Researcher: The surface this nanobody covers is a patch of helices and adjoining loops on an excisionase-family DNA binding domain-containing protein from Arthrobacter.

The target sequence is: MDNQIDSNKTYLSVAQVAGHLNVSKMTIYRLVHTGKLPAVRIGQSYRVSEDAVAKYLEGGTVRAT

The starting nanobody is: DVQLVESGGGLVQPGGSLRLSCAASGFTSSIINMGWFRQAPGKEREFIGSIIWRDGGTFYAVSEKGRFTISRDNSKNTLYLQMNSLRPEDTAVYYCAARADKLPPHDWGYWGQGTLVTVSS

Here is the predicted structure of the unmutated complex.
């Protein structure tokens, strides 16, 4: 229930995540709000751990050639 | 069509270094990110890191920070992975992947066939 950040993890802003994934911030907010990307709320902001981003990218669809 | 071919894999001793290359042919402006993955025997595919093609910005999985470096040469359409301080746990098939514009952020539409890295004494 706390708005505390885990000091043992590196967290990114929504803007930073959007940059790394090369998508809009709105896309990141949608992923957070639909539960596809775990986030911690700090006041009015969301923070997303680097681990959460990596796991999201890892779980993607594999396309056959 | 885009094709990705990894190279540079092989046998290396613990503590050693190895540089992997991923040559892309048919590369188009629709490709916006490239990345490296690996899959060890009997394990799930694991994300290593990615690079934004247009500006070279990188992002790494936490477990690989500090030992692995991703870079690219956009004049040759080639992605690189520099691996240092290799350990037996790094033994895996390493895959290069590319993501096209307008796909969901985790949807990697193009993959290479992989290059085997074995870390063993």
């Amino acid at each position: 229930m706390d708005n505390q950040i885990d000091s043992n993890k590196t967290y990114l802003s929504v803007a930073q995540v959007a940059g790394h994934l090369n998508v809009s911030k709105m896309t990141i907010y949608r992923l957070v709000h639909t539960g596809k990307l775990p986030a911690v709320r700090i006041g009015q902001s969301y923070r997303v751990s680097e681990d959460a981003v990596a796991k999201y990218l890892e779980g993607g669809t594999v396309r056959a050639t | 069509d885009v094709q990705l071919v990894e190279s540079g894999g092989g046998l290396v001793q613990p503590g050693g270094s190895l540089r992997l290359s991923c040559a892309a042919s048919g590369f188009t402006s629709s490709i916006i990110n490239m990345g490296w993955f690996r899959q060890a025997p009997g394990k799930e595919r694991e994300f290593i890191g990615s690079i934004i093609w247009r500006d070279g910005g990188t992002f790494y999985a936490v477990s690989e920070k500090g030992r692995f470096t991703i870079s690219r040469d956009n004049s040759k359409n080639t992605l690189y992975l520099q691996m240092n301080s290799l350990r037996p746990e790094d033994t895996a098939v390493y895959y290069c992947a590319a993501r096209a514009d307008k796909l969901p952020p985790h949807d990697w539409g193009y993959w290479g066939q992989g290059t085997l890295v074995t870390v063993s004494s």

How should I read the comparisons?

Modeller: Every structure and every effect on binding here is predicted by computation, and none is measured in a laboratory. Each variant is made from the best design so far, the incumbent, and compared with it. Mutations are always in the binder, and numbering is sequential along each chain rather than by an antibody scheme.

Researcher: In CDR3, H106 hydrogen-bonds to the target's Y56 and rests against Y56 and G60. What does H106T do?

Modeller: It is predicted to weaken binding. The variant has no reliable pose, but threonine may be too short to reach the tyrosine as histidine does.

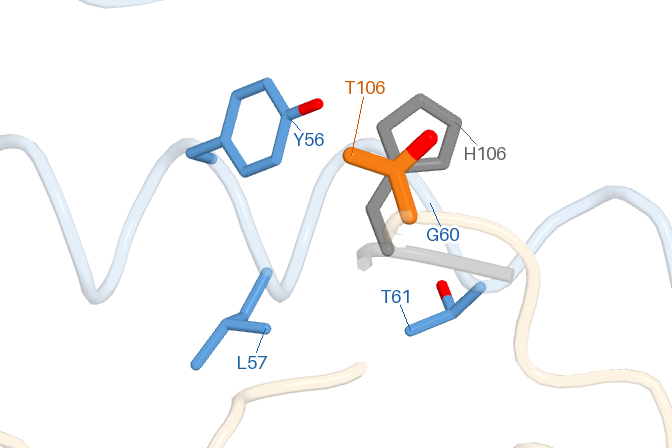
H106T beside target Y56, L57, G60 and T61, with the old side chain gray, the new one orange and the target's residues blue. The close-ups each come from a single predicted structure, whose polar contacts are dashed; the text follows the consensus of the predictions, so the two can differ.

Researcher: What about N33F with W108Y? N33, in CDR1, hydrogen-bonds to target N22, while W108, in CDR3, grazes target L57, T61 and R63.

Modeller: Together they are predicted to diminish binding, and the binder's placement is uncertain. Phenylalanine cannot supply the amide's hydrogen bond, though either mutation could be responsible.

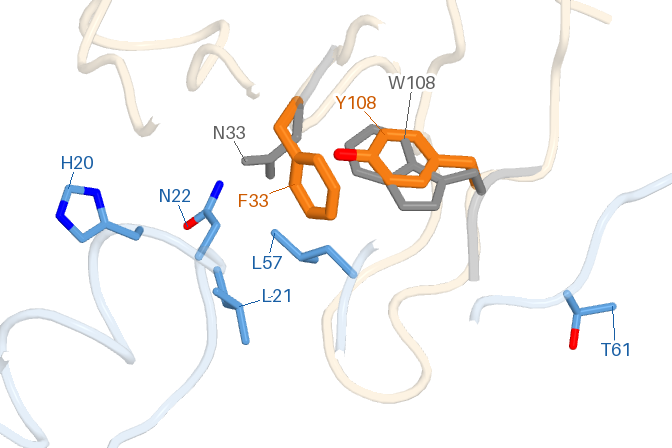
N33F and W108Y laid onto the earlier pose, with target H20, L21, N22, L57 and T61.

Researcher: Suppose N33I replaces that same partner of target N22, and P105Q replaces the CDR3 proline lying against target L21, V23 and Y56.

Modeller: This pair is predicted to weaken binding too, with no dependable pose. It makes a polar contact hydrophobic and a hydrophobic contact polar. Both are plausible mismatches, and their effects cannot be separated.

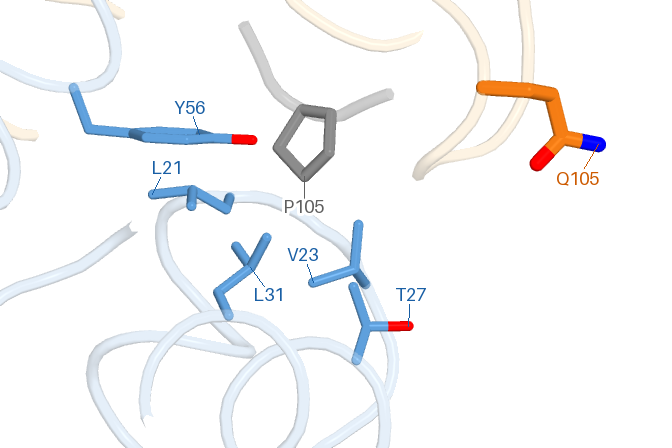
P105Q laid onto the earlier pose, among target L21, V23, T27, L31 and Y56.

Researcher: How does H106N fare, in place of the histidine that meets target Y56 and G60?

Modeller: It is predicted to strengthen binding, and the variant becomes the incumbent. N106 keeps the histidine's contacts and adds a hydrogen bond to the backbone of target Y56, while binder P105 gains contact with target L31. The compact amide probably has a suitable geometry for reaching the main chain near the end of this helix.

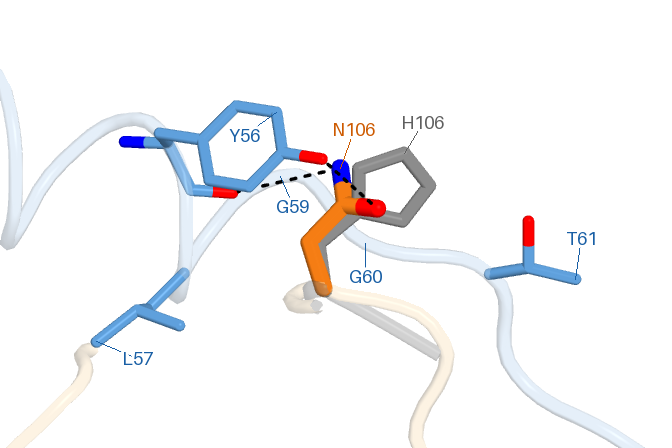
H106N with target Y56, L57, G59, G60 and T61.

Researcher: G109, in CDR3, only brushes target R63. What happens with G109Y?

Modeller: That is predicted to diminish binding sharply. No trustworthy pose shows why, but the ring may not fit, or the loop may need glycine's backbone freedom.

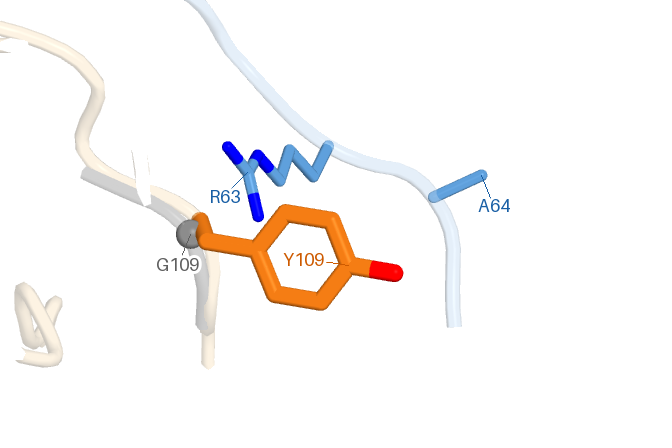
G109Y laid onto the earlier pose, near target R63 and A64.

Researcher: And S50D, where the CDR2 serine makes faint contact with target L57?

Modeller: S50D is predicted to weaken binding and leaves the pose unresolved. A likely cost is stripping water from a charged carboxylate to place it beside a leucine.

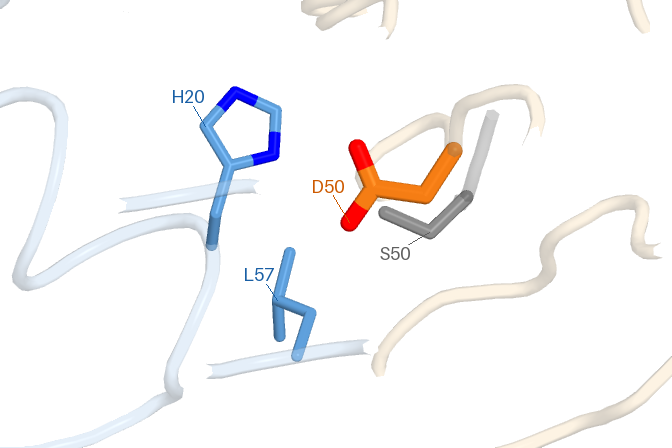
S50D with target H20 and L57.

Researcher: P105 now nestles against target L21, V23, T27, L31 and Y56. What does P105Y give?

Modeller: It is predicted to weaken binding greatly, with no convincing arrangement of the complex. Tyrosine may be too bulky for this mostly hydrophobic patch, and it lacks proline's ability to constrain the loop.

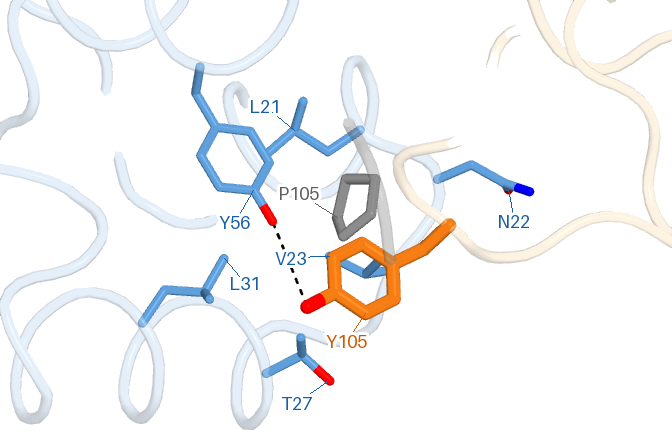
P105Y among target L21, N22, V23, T27, L31 and Y56.

Researcher: In CDR3, D107 forms a salt bridge with target R63. What is the effect of D107E?

Modeller: Predicted binding is about the same, so the incumbent stays. Glutamate keeps the charge but loses the bridge, merely skimming target T61. That suggests the bridge contributes little.

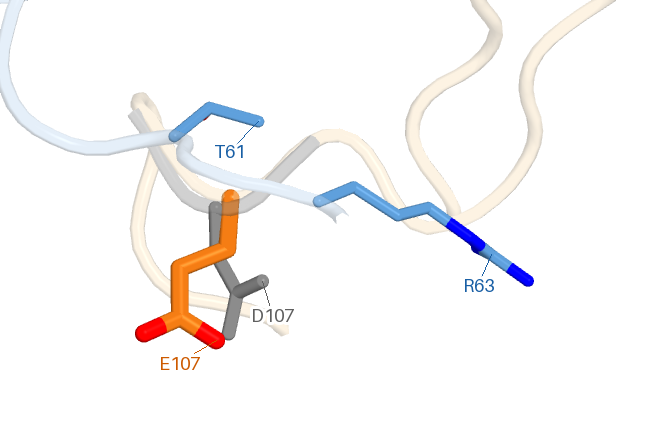
D107E with target T61 and R63.

Researcher: I52, in CDR2, leans on target N22. How does I52T compare?

Modeller: It is predicted to leave binding essentially unchanged and is not kept. Threonine makes only glancing contact with target G19, H20 and N22, so the isoleucine's packing seems to be worth little.

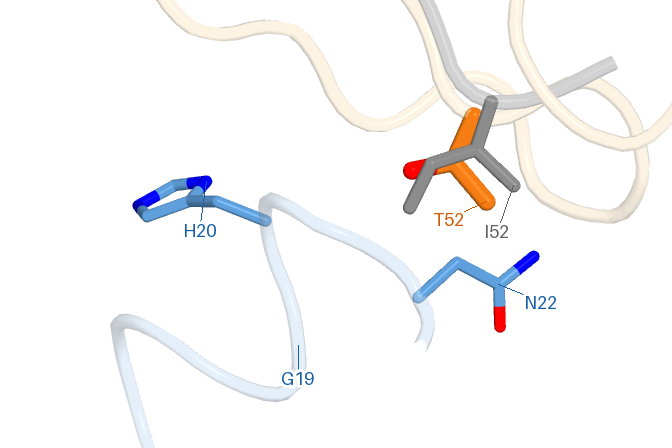
I52T with target G19, H20 and N22.

Researcher: What if D107N removes the charge from the aspartate paired with target R63?

Modeller: There is no appreciable change in predicted binding, and D107 stays. Asparagine has no persistent contact with the target. As with glutamate, the bridge looks dispensable, perhaps because water competes well for these charges.

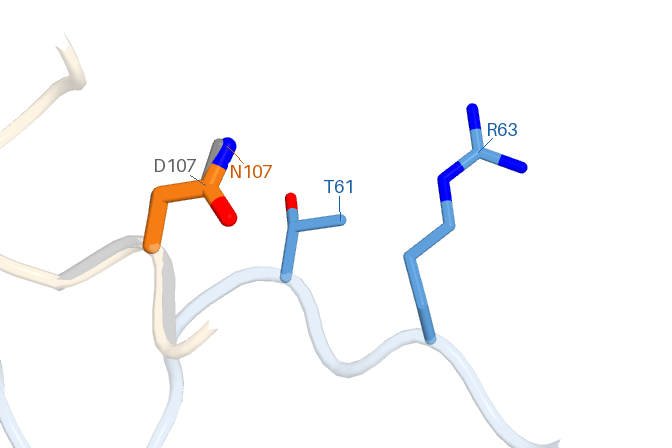
D107N with target T61 and R63.

Researcher: Consider I32A with S50I. I32, in CDR1, sits against target N22, and S50 just reaches target L57.

Modeller: The combination is predicted to boost binding, and both mutations are carried forward. I50 packs against target L21 and L57, A32 has only light contact with target N22, and binder R99 gains a hydrogen bond to that asparagine's backbone. A hydrophobic side chain beside these leucines is a reasonable explanation that also fits S50D, but neither mutation is seen alone, so the credit belongs to the pair.

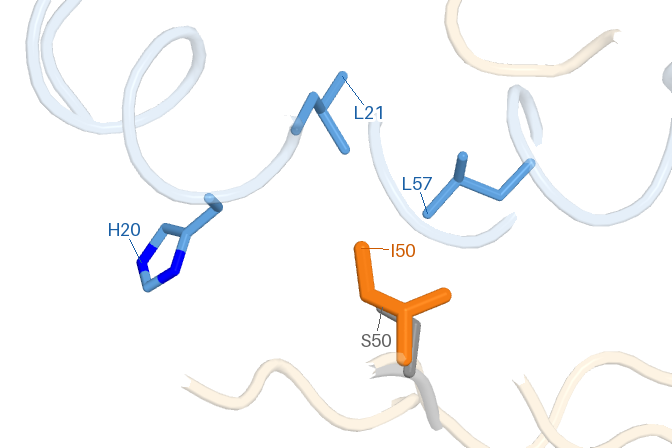
S50I with target H20, L21 and L57.

Researcher: R99, in CDR3, now hydrogen-bonds to the backbone of target L21 and N22. What follows from R99H?

Modeller: The mutation is predicted to diminish binding. Histidine holds no steady contact, probably because it lacks arginine's reach. Hydrogen bonds appear elsewhere, from binder R45 to the backbone of target E58 and from binder R54 to target N22, but apparently do not compensate.

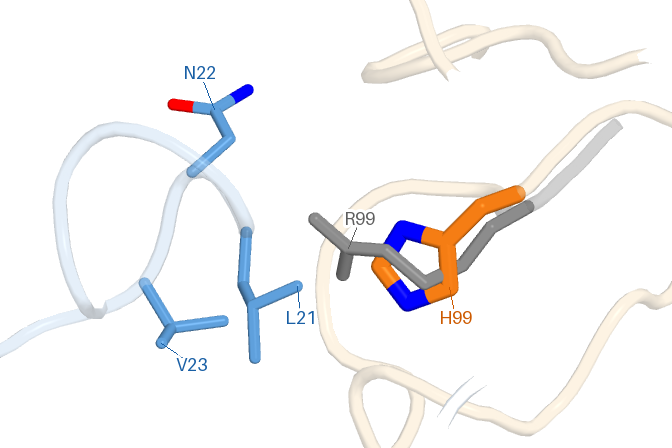
R99H with target L21, N22 and V23.

Researcher: In this incumbent, N33 hydrogen-bonds to the backbone of target L21. What about N33D?

Modeller: Despite the similar shape, it is predicted to weaken binding severely, and no reliable pose emerges. Asparagine can donate a hydrogen bond to a backbone carbonyl, whereas charged aspartate cannot and may repel it. Loss of a donor would also fit the earlier variants containing N33F and N33I.

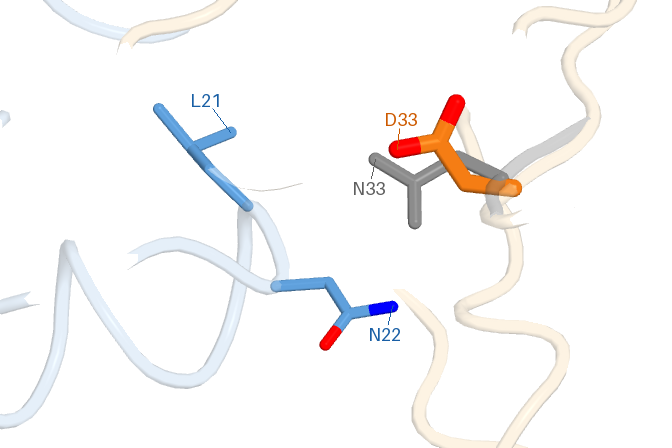
N33D laid onto the earlier pose, with target L21 and N22.

Researcher: F59, in CDR2, lies across target H20, E50, V53, A54 and L57. How does F59L do?

Modeller: It is predicted to diminish binding greatly. The pose is uncertain, but leucine probably cannot cover this surface as the broad, flat ring does.

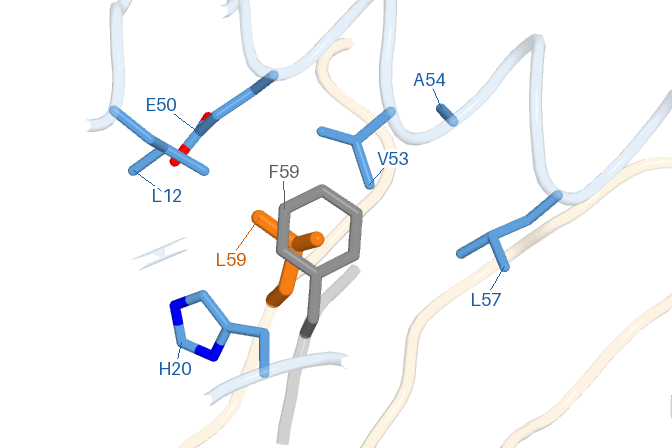
F59L with target L12, H20, E50, V53, A54 and L57.

Researcher: And F59V, replacing the same ring on the same patch?

Modeller: Valine is also predicted to weaken binding by a large margin, again without a credible pose. Taken with leucine, it suggests that hydrophobicity is not enough here and that size or aromatic shape matters.

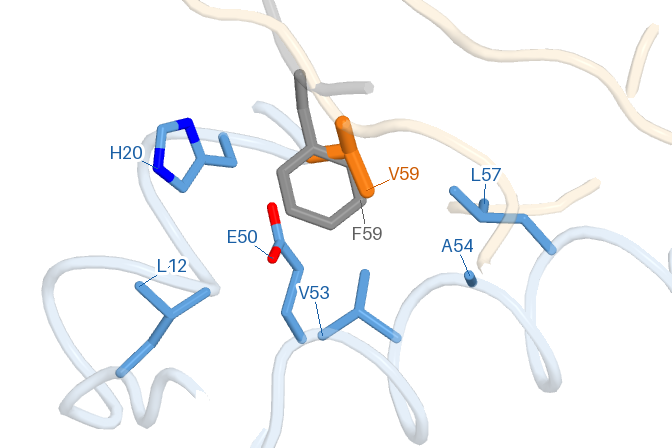
F59V with target L12, H20, E50, V53, A54 and L57.

Researcher: What does P105M do to the proline's seat on target L21, V23, T27, L31 and Y56?

Modeller: It is predicted to weaken binding. Methionine finds no lasting contact, and the pose shifts. Binder R54, D55 and F59 gain contacts with target G19, H20 and L12, respectively. However, binder F47 loses its packing against target L57 and its backbone hydrogen bond to target E58, and binder I52 no longer packs against target N22. Proline's compactness and rigidity may be what methionine, tyrosine and glutamine all lack.

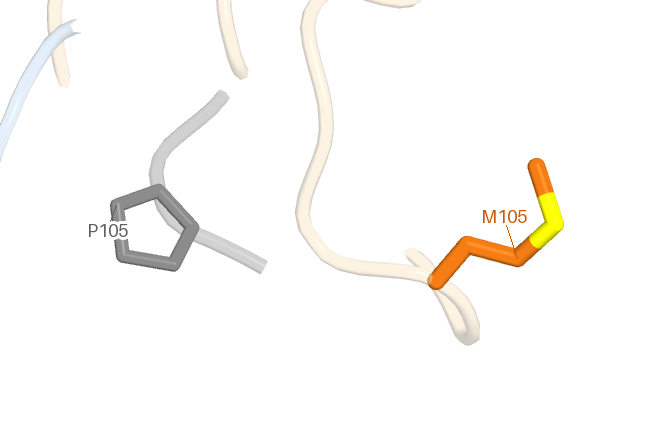
P105M, with the earlier binder laid onto the variant's pose.

Researcher: N106 hydrogen-bonds to the side chain and backbone of target Y56 and lies against Y56 and G60. What does N106H do in this background?

Modeller: Restoring histidine is predicted to diminish binding. It loses the bond to the backbone of target Y56 while keeping the other contacts. Its own backbone bonds to that of target T61, and binder R45 bonds to the backbone of target E58 and G60. The bond to Y56 may matter more than those gains, in line with H106N.

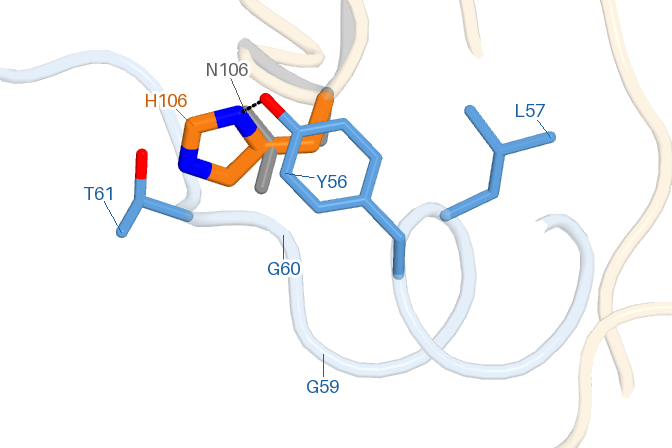
N106H with target Y56, L57, G59, G60 and T61.

Researcher: What about I52N, at the CDR2 isoleucine resting on target N22?

Modeller: I52N is predicted to boost binding greatly and is kept. Asparagine still packs against target N22, and now hydrogen-bonds both to it and to the backbone of target G19. Binder A32 also settles against target N22. Since threonine makes little predicted difference, the benefit probably comes from the amide's reach and bonding geometry rather than polarity alone.

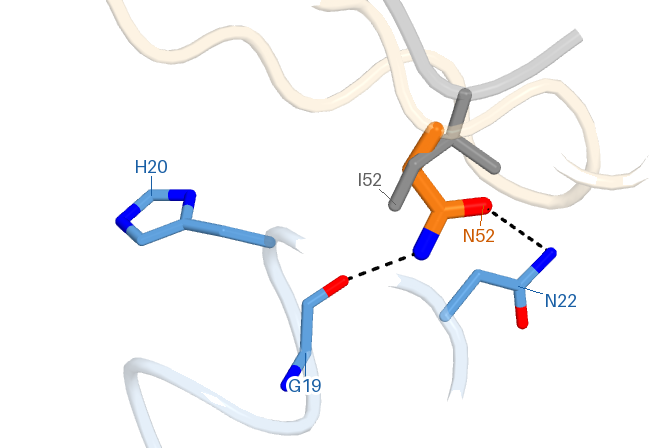
I52N with target G19, H20 and N22.

Researcher: Which design ranks highest overall?

Modeller: The one carrying I32A, S50I, I52N and H106N. Together these are predicted to strengthen binding greatly over the start, although confidence in the modelled interface is moderate.

Its sequence is: DVQLVESGGGLVQPGGSLRLSCAASGFTSSIANMGWFRQAPGKEREFIGIINWRDGGTFYAVSEKGRFTISRDNSKNTLYLQMNSLRPEDTAVYYCAARADKLPPNDWGYWGQGTLVTVSS

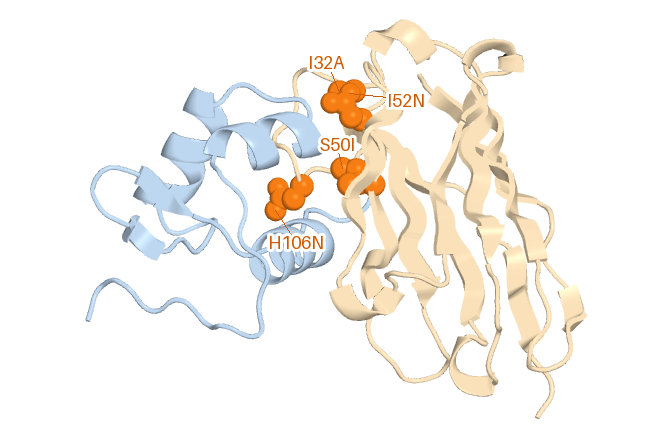
The whole final complex, with the target pale blue, the binder pale orange and the side chains that differ from the start as orange spheres.

Researcher: What does this target want from a binder?

Modeller: The predictions favor well-fitted hydrophobic contacts bordered by hydrogen bonds, often to the target's backbone. For packing, they favor phenylalanine at binder position 59 over target V53, A54 and L57, and proline at 105 against target L21, V23, L31 and Y56. Isoleucine at 50, beside target L57, is favored in combination with alanine at 32. In the framework, binder F47 adds packing and K65 forms a salt bridge with target E50, though no variant tests either.

For hydrogen bonding, they favor asparagine at 52 and arginine at 99, facing the target's stretch from G19 to N22, and asparagine at 106, facing target Y56. They also favor keeping binder N33, although it is not among the final model's main contacts.

They disfavor aspartate at binder positions 33 and 50, smaller aliphatic side chains at 59, histidine at 99, larger residues at 105, threonine or histidine at 106, and tyrosine in place of G109. Position 107 tolerates both glutamate and asparagine, so its salt bridge appears less worth preserving than the close packing and the bonds to the target's backbone.